# Mutating a minibinder against uridine kinase

A lone phenylalanine sits among acidic and small nonpolar residues at the site studied here on our target, uridine kinase from Actinomycetes.

Target sequence: MDFRELADLVLARRAAADRPIVVGISGYGGSGKSTLARALVEALPDAVRMRGDDFLDPYRSHRHSPDWDGVERERLVAEVLLPFREERPSEFRRFDWDAGALADPKPVPRADVMVVDLVGLFHPDALPALDLTVWCDVDLETATGRGRERDRAAGRDHDQLWAEVWEPNERAFDTAFAPREVAEVRFPTA

Starting binder sequence: MEESEEEKKERFKRKAKKMFFLLRKYPRYLKKKKEKDGLTDEEVRRLFIRYAEFLIKKLKRSL

The two are predicted to dock like this:
Amino acid sequence: MDFRELADLVLARRAAADRPIVVGISGYGGSGKSTLARALVEALPDAVRMRGDDFLDPYRSHRHSPDWDGVERERLVAEVLLPFREERPSEFRRFDWDAGALADPKPVPRADVMVVDLVGLFHPDALPALDLTVWCDVDLETATGRGRERDRAAGRDHDQLWAEVWEPNERAFDTAFAPREVAEVRFPTA
Amino acid sequence: MEESEEEKKERFKRKAKKMFFLLRKYPRYLKKKKEKDGLTDEEVRRLFIRYAEFLIKKLKRSL
């Protein structure tokens, strides 16, 4: 499947649902989730992006967690995804990583399509709220290498976090939930 | 080249086996979640059924 085919699938899914839909994009850290999410929102006539890191707890995500429990999936579903799909007003609080705390409430935007990109998204707590699931199909070693390089280029020394926390988290999550196999679409994010 | 009927059958079997594997693993997570969130046995059963329904829906899309 190429990018144009993906965008067409999203439009078809929106039309069939006859309501706003949520496109979940997941993949390993460093696999190109945010790049794909931004490209998809730009290509669609009425789409918004929900940054997944807005629901990633900066403290819990720095410890090993087989379930990726630092990803606040239930809060994302309750405050954002379900209200968006149901066209009802809601507010959400994002994690402010600089402050290490939740920011002030913001309104959930309205659109035909919301694209949410997040590690650990394809989990039973979130899957029922996703209308289309897209896996960024880059293997763990390649994705981890890209993520470490990106962090170094931004002046962040996260090599130990990648090696001892995030890569082990991804391996454990693969074993428990098989997110790549659960995804409807596997998209090559070379 | 279109996928043959035999290839469709094998692909479906592979996906069904994976669905069964995921459902077999899910109780371990639900036990942990029950303790963490103070869930009742009924709430745990409802979560299991909801995940099974999602996986069945995914399998139906592959027909």

All structures and binding changes here are computed, and none has been checked by measurement. Each variant is compared with the template, the best design so far, and mutations are always in the binder. The first template is the starting design, which has no reliably modelled position on the target.

## Variant 1

Q: With no old contacts to go on, is changing Lys25 to Arg, Tyr26 to Asp and Tyr29 to Leu, all in helix 1, going to weaken predicted binding?

A: Yes, it is predicted to be worse. The binder still lacks a dependable placement, so contacts cannot say why.

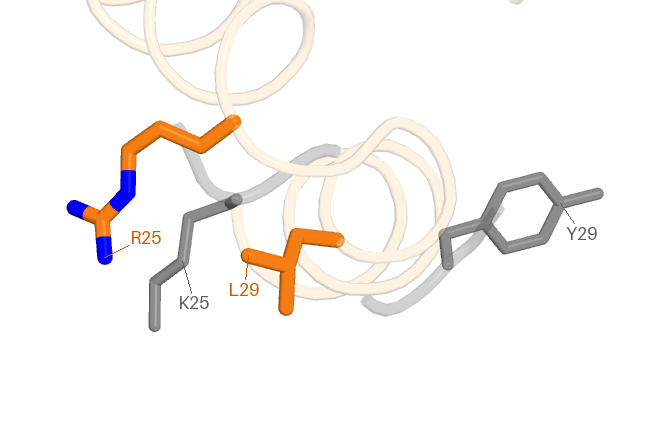
Tyr29 to Leu and Lys25 to Arg, with old side chains gray and new ones orange; target residues, blue elsewhere, are too distant to appear. Throughout, dashed lines are the polar contacts of just the one model drawn; the description keeps to bonds found in a majority of the models.

## Variant 2

Q: Does Leu22 to Ile, at a helix 1 position without established contacts, make the binder stick better?

A: No, predicted binding stays roughly level, and the template stands. Ile22 packs against target Ala178 and Val182, but reshaping this nonpolar side chain apparently adds little.

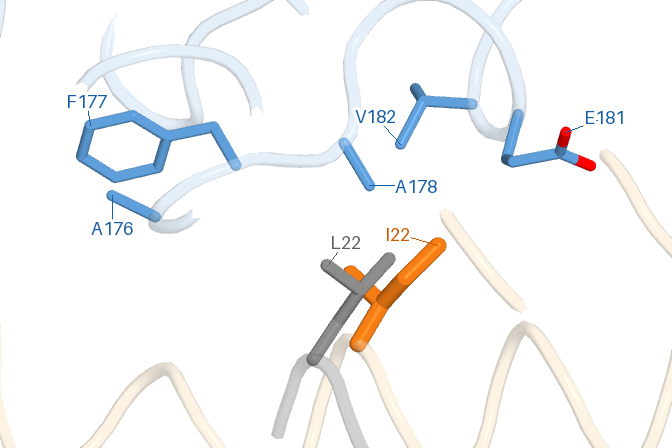
Leu22 to Ile, with target Phe177, Ala178 and Val182.

## Variant 3

Q: What would you expect from Lys32 to Leu and Lys33 to Ala in helix 1, plus Lys58 to Gln in helix 2, none with a known partner?

A: Expect weaker binding. No trustworthy placement emerges to explain it.

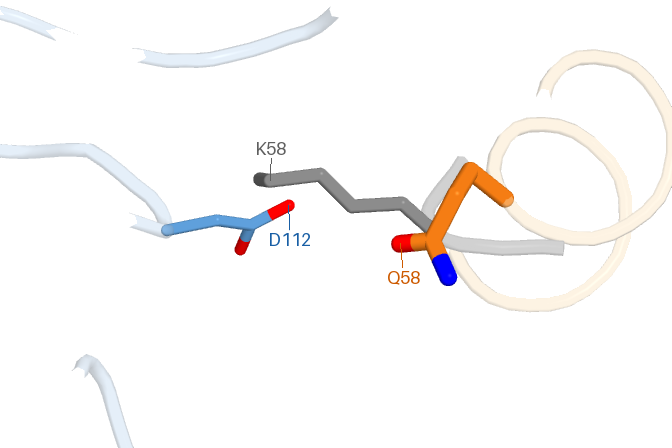
Lys58 to Gln, with target Asp112.

## Variant 4

Q: Are Leu47 to Arg and Lys58 to Arg, at helix 2 positions with no established contacts, going to worsen binding?

A: No, predicted binding is far better, and this becomes the template. Arg47 forms salt bridges with target Glu74 and Asp125. Arg58 hydrogen-bonds to the backbone of target Val182 and Ala183 and packs against Ala183 and Glu184, despite the positive Arg186 nearby. Arginine's broad, charged tip suits carboxylates and backbone oxygens, so the pair may anchor the helix.

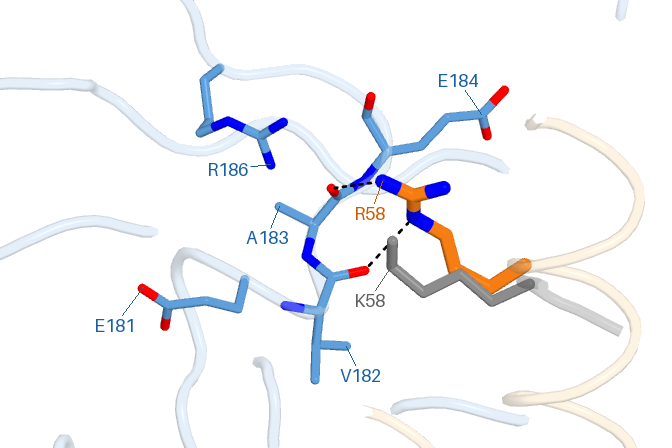
Lys58 to Arg, with target Val182, Ala183, Glu184 and Arg186.

## Variant 5

Q: Binder Arg50 rests on target Pro128, while Lys9 and Lys57 have no steady partners. Do Lys9 to Leu, Arg50 to Ala and Lys57 to Arg help?

A: Yes, predicted binding improves, and all are carried forward. Ala50 still meets Pro128, Arg57 grazes it, and Leu9 stays free. Binder Phe54 gains packing on target Pro128 and Thr133, though Lys18 and Lys36 lose contacts. A smaller residue 50 may let the helix settle, but no mutation is isolated.

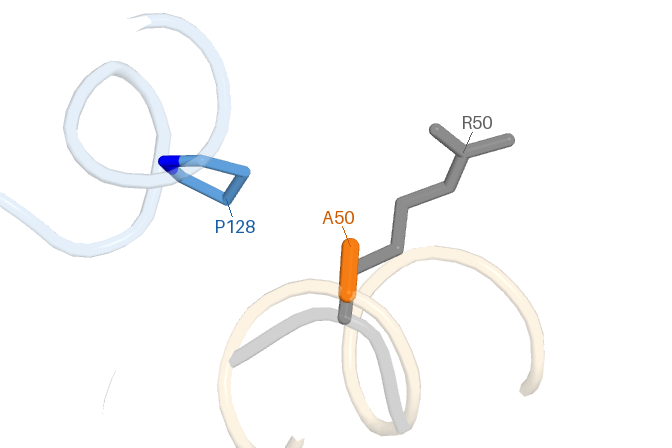
Arg50 to Ala, with target Pro128.

## Variant 6

Q: Binder Leu22 packs against target Phe177 and Ala178, Arg24 is free, and Asp37 lies near the like-charged target Glu74. What would you expect from Leu22 to Trp, Arg24 to Lys and Asp37 to Tyr?

A: Expect much weaker binding. Trp22 lies on target Ala178, Glu181 and Val182, while Lys24 and Tyr37 find no partner. Binder Tyr51, Phe54 and Arg58 each lose some packing, suggesting that the bulky ring displaces helix 2.

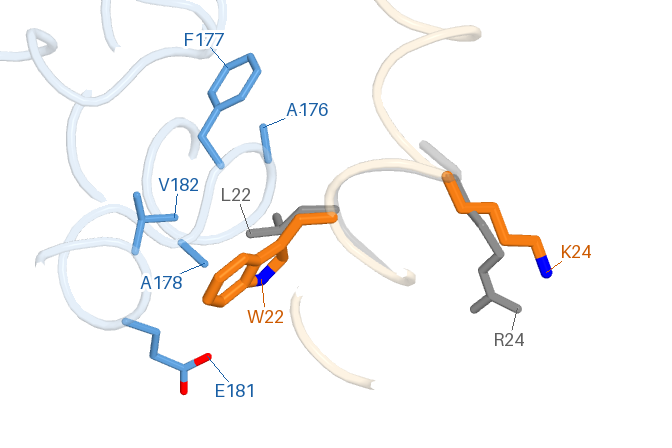
Leu22 to Trp and Arg24 to Lys, with target Phe177, Ala178, Glu181 and Val182.

## Variant 7

Q: Binder Lys25 hydrogen-bonds to the backbone of target Thr175 and Ala176, and Lys36 has no steady contact. Are Lys25 to Ile and Lys36 to Gly going to worsen binding?

A: Yes, the prediction is worse. Ile25 only brushes those residues, its side chain unable to hydrogen-bond. Gly36 touches nothing and may also loosen helix 1.

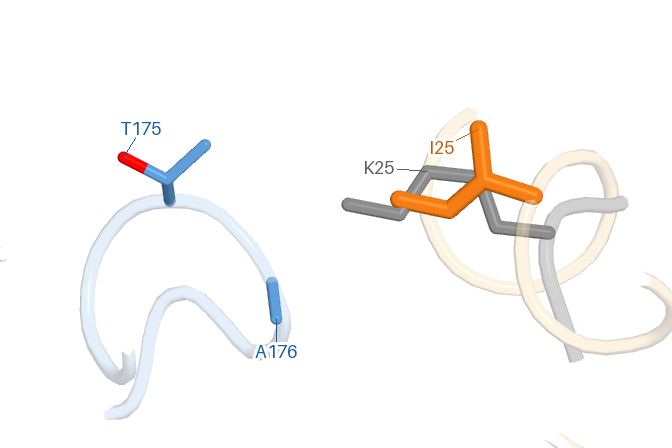
Lys25 to Ile, with target Thr175 and Ala176.

## Variant 8

Q: Binder Arg47 pairs with target Glu74 and Asp125. Does Arg47 to Gln make the binder stick better?

A: No, predicted binding is far worse. The shorter, neutral Gln47 holds no steady contact, and binder Phe54 leaves target Pro128. This lone mutation points to the salt bridges as a major anchor.

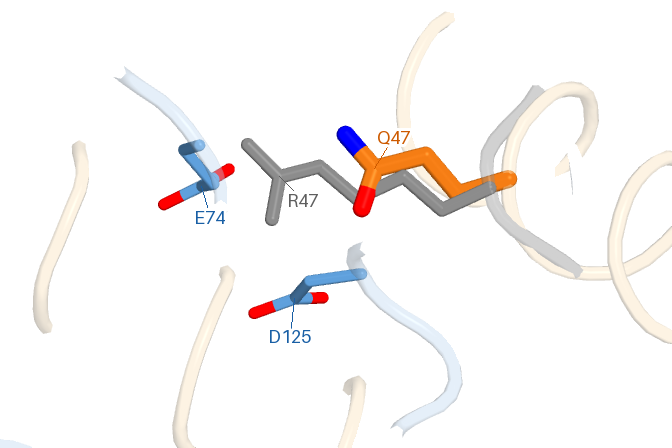
Arg47 to Gln, with target Glu74 and Asp125.

## Variant 9

Q: Binder Asp37 is near target Glu74, Phe54 covers target Leu127, Pro128, Thr133 and Val182, and Arg58 grips the target backbone. What would you expect from Asp37 to Phe, Phe54 to Glu and Arg58 to Gln?

A: Expect far weaker binding, with no reliable placement left. A carboxylate probably suits that largely nonpolar patch poorly, though the other mutations may share the blame.

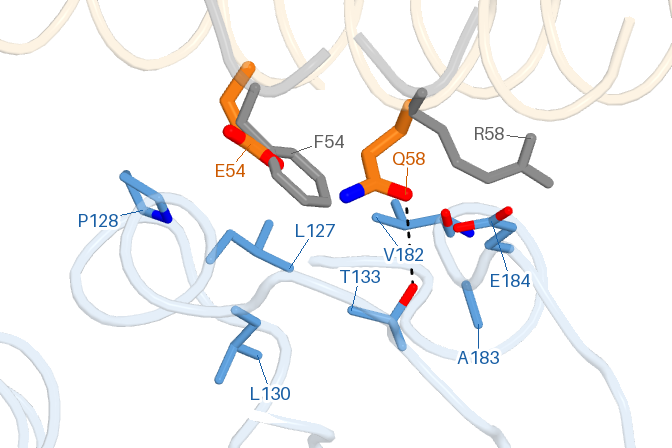
Arg58 to Gln and Phe54 to Glu, with target Leu127, Pro128, Thr133, Val182 and Ala183.

## Variant 10

Q: Are Arg47 to Leu and Phe54 to Met, replacing the partners of the target's acidic pair and nonpolar patch, going to worsen binding?

A: Yes, the prediction is far worse, and the placement becomes uncertain. Losing Arg47 could suffice, given variant 8, so methionine's own effect is unknown.

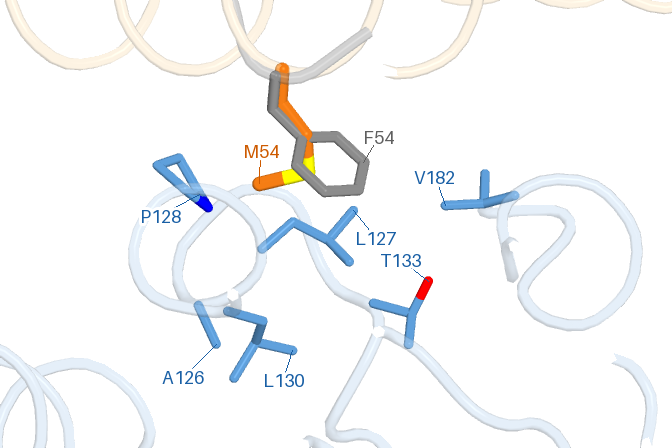
Phe54 to Met, with target Leu127, Pro128, Thr133 and Val182.

## Variant 11

Q: Binder Lys15, in helix 1, has no steady partner. Does Lys15 to Leu make the binder stick better?

A: Yes, predicted binding improves, giving a new template. Leu15 only skims target Glu181, but binder Arg58 and Arg61 gain hydrogen bonds to the backbone of target Glu181 and Asp131, respectively, while Phe54 leaves Pro128. The benefit may be indirect, through a small shift in seating.

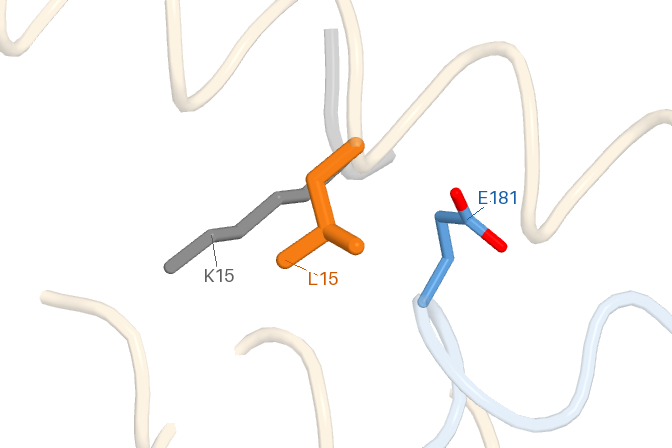
Lys15 to Leu, with target Glu181.

## Variant 12

Q: Binder Leu22 lies on target Phe177 and Ala178, while Phe21 and Ile56 are free of the target. What would you expect from Phe21 to Glu, Leu22 to Trp and Ile56 to Ala?

A: Expect roughly unchanged binding, so the template stays. Trp22 now packs against target Pro124 and Phe177 and hydrogen-bonds to the Ala176 backbone; Glu21 and Ala56 remain free. Gains such as binder Arg14 pairing with target Glu181 may offset losses, including Arg47's bridge to Asp125 and Tyr51's packing on Leu127.

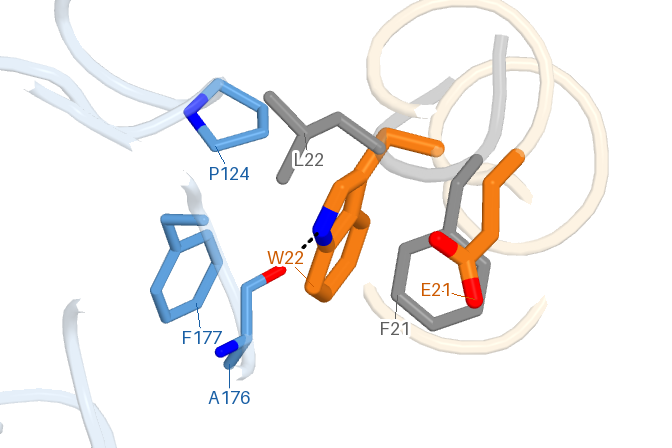
Leu22 to Trp and Phe21 to Glu, with target Pro124, Ala176 and Phe177.

## Variant 13

Q: Is Glu2 to Lys, at a loop position with no steady target contact, going to worsen binding?

A: No, the prediction is about equal, and the template is kept. Lys2 has no partner either, which probably makes its charge unimportant.

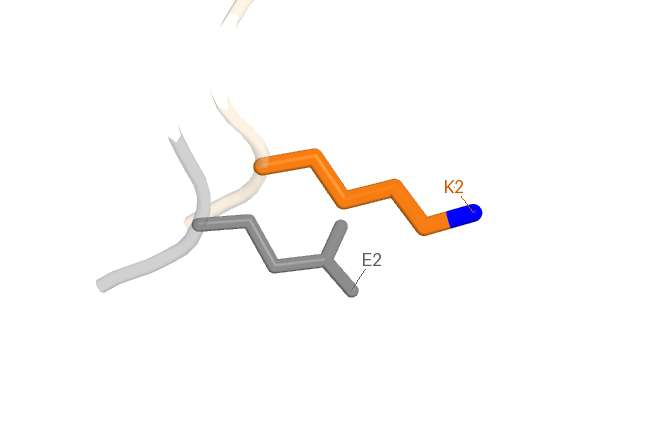
Glu2 to Lys, with no target residue close enough to draw.

## Variant 14

Q: Do Leu22 to Trp and Asp37 to Tyr improve binding, where the old residues lie on target Phe177 and Ala178 and near Glu74, respectively?

A: No, predicted binding is far worse. Trp22 sits as in variant 6, and Tyr37 is unengaged. Binder Met19 loses target Val182, and Tyr51 loses Leu127. Removing the charge repulsion at position 37 evidently fails to compensate.

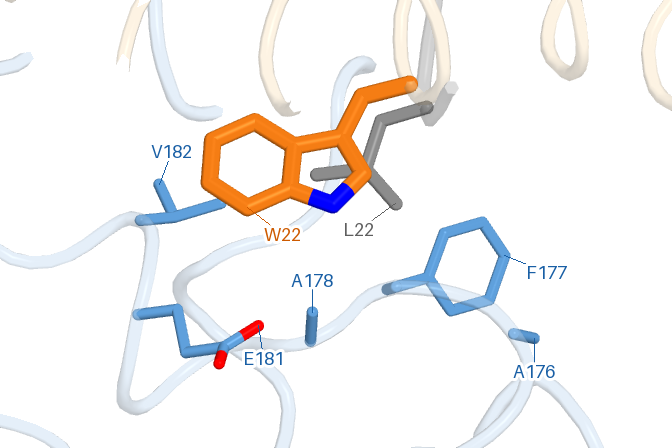
Leu22 to Trp, with target Phe177, Ala178, Glu181 and Val182.

## Variant 15

Q: What would you expect from Ser4 to Thr, at a loop position without a target partner?

A: Expect little change in binding, so the template stays. Thr4 also makes no steady contact, leaving its extra methyl little to do.

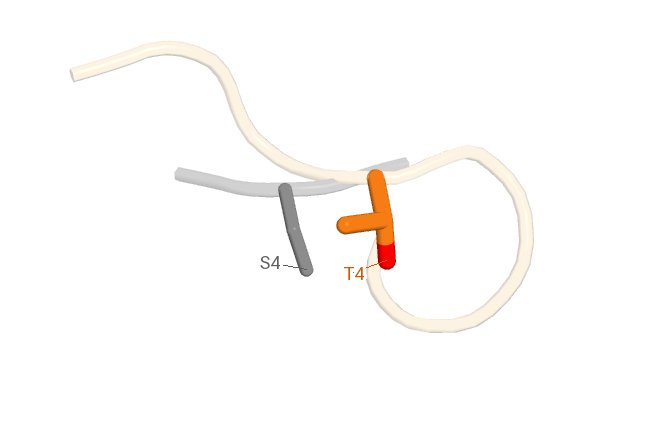
Ser4 to Thr, with no target residue close enough to draw.

## Variant 16

Q: Binder Leu15 skims target Glu181, Tyr26 packs against Pro124, and Arg47 bridges Glu74 and Asp125. Are Leu15 to Arg, Tyr26 to Asn and Arg47 to Lys going to worsen binding?

A: Yes, the prediction is worse. Arg15 approaches the like-charged target Arg186, Asn26 hardly reaches Pro124, and Lys47 keeps only Glu74. The backbone bonds gained in variant 11 vanish. Any of these could contribute.

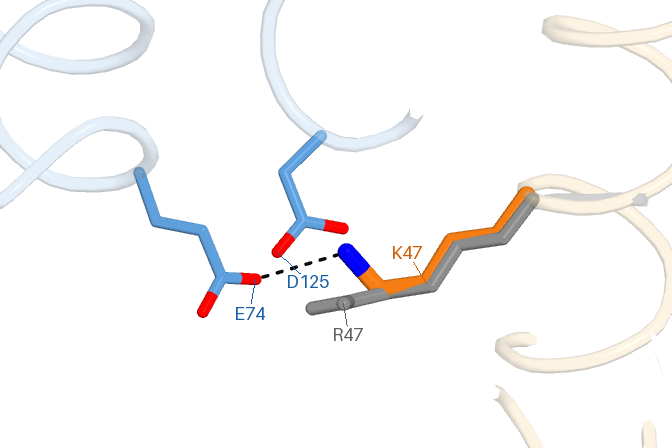
Arg47 to Lys, with target Glu74 and Asp125.

## Variant 17

Q: Binder Glu2 and Arg28 are free, and Leu22 lies on target Phe177 and Ala178. Do Glu2 to Lys, Leu22 to Trp and Arg28 to Glu help?

A: No, predicted binding is worse. Lys2 and Glu28 stay free, while Trp22 again covers target Ala178, Glu181 and Val182. Binder Tyr51 loses target Leu127, as in every Trp22 variant. The ring seems to disturb neighboring packing, with the different seating in variant 12 perhaps offsetting that cost.

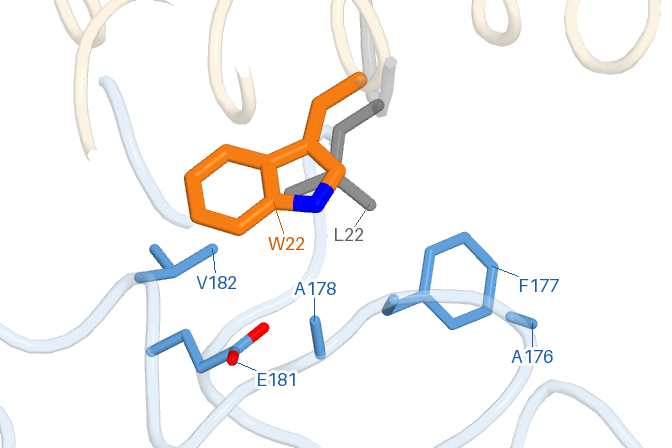
Leu22 to Trp, with target Phe177, Ala178, Glu181 and Val182.

## What the target wants

The best design is variant 11, carrying Leu9, Leu15, Arg47, Ala50, Arg57 and Arg58. Its interface is confidently modelled, and its predicted binding is far better than the starting design's.

Final binder sequence: MEESEEEKLERFKRLAKKMFFLLRKYPRYLKKKKEKDGLTDEEVRRRFIAYAEFLIRRLKRSL

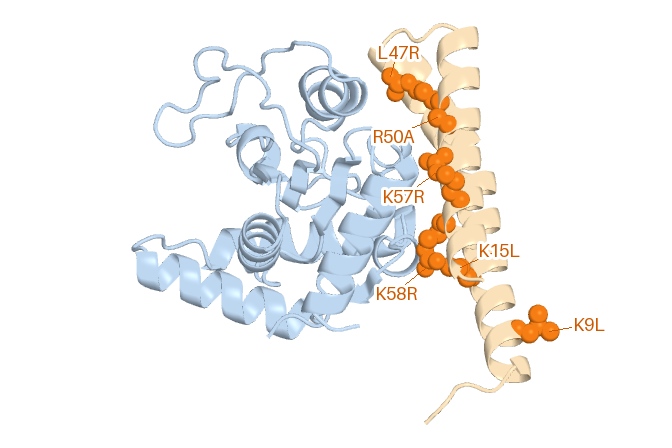
The final complex, with the target pale blue, the binder pale orange and the mutated side chains as orange spheres.

The predictions most clearly favor arginine at binder position 47, facing target Glu74 and Asp125, which binder Lys33 also reaches. Arg58 and Arg61 supply hydrogen bonds to target backbone. Between these anchors, the models favor nonpolar packing: Phe54 and Tyr51 around target Leu127, and a small Ala50 on Pro128, though these were not tested singly.

In helix 1, they favor leucine at 15, a medium-sized nonpolar residue at 22 against target Phe177 and Ala178, and keeping Lys25, Tyr26 and Tyr29. They argue against a neutral residue at 47 and, less certainly since these came with other mutations, against an acid at 54 or tryptophan at 22.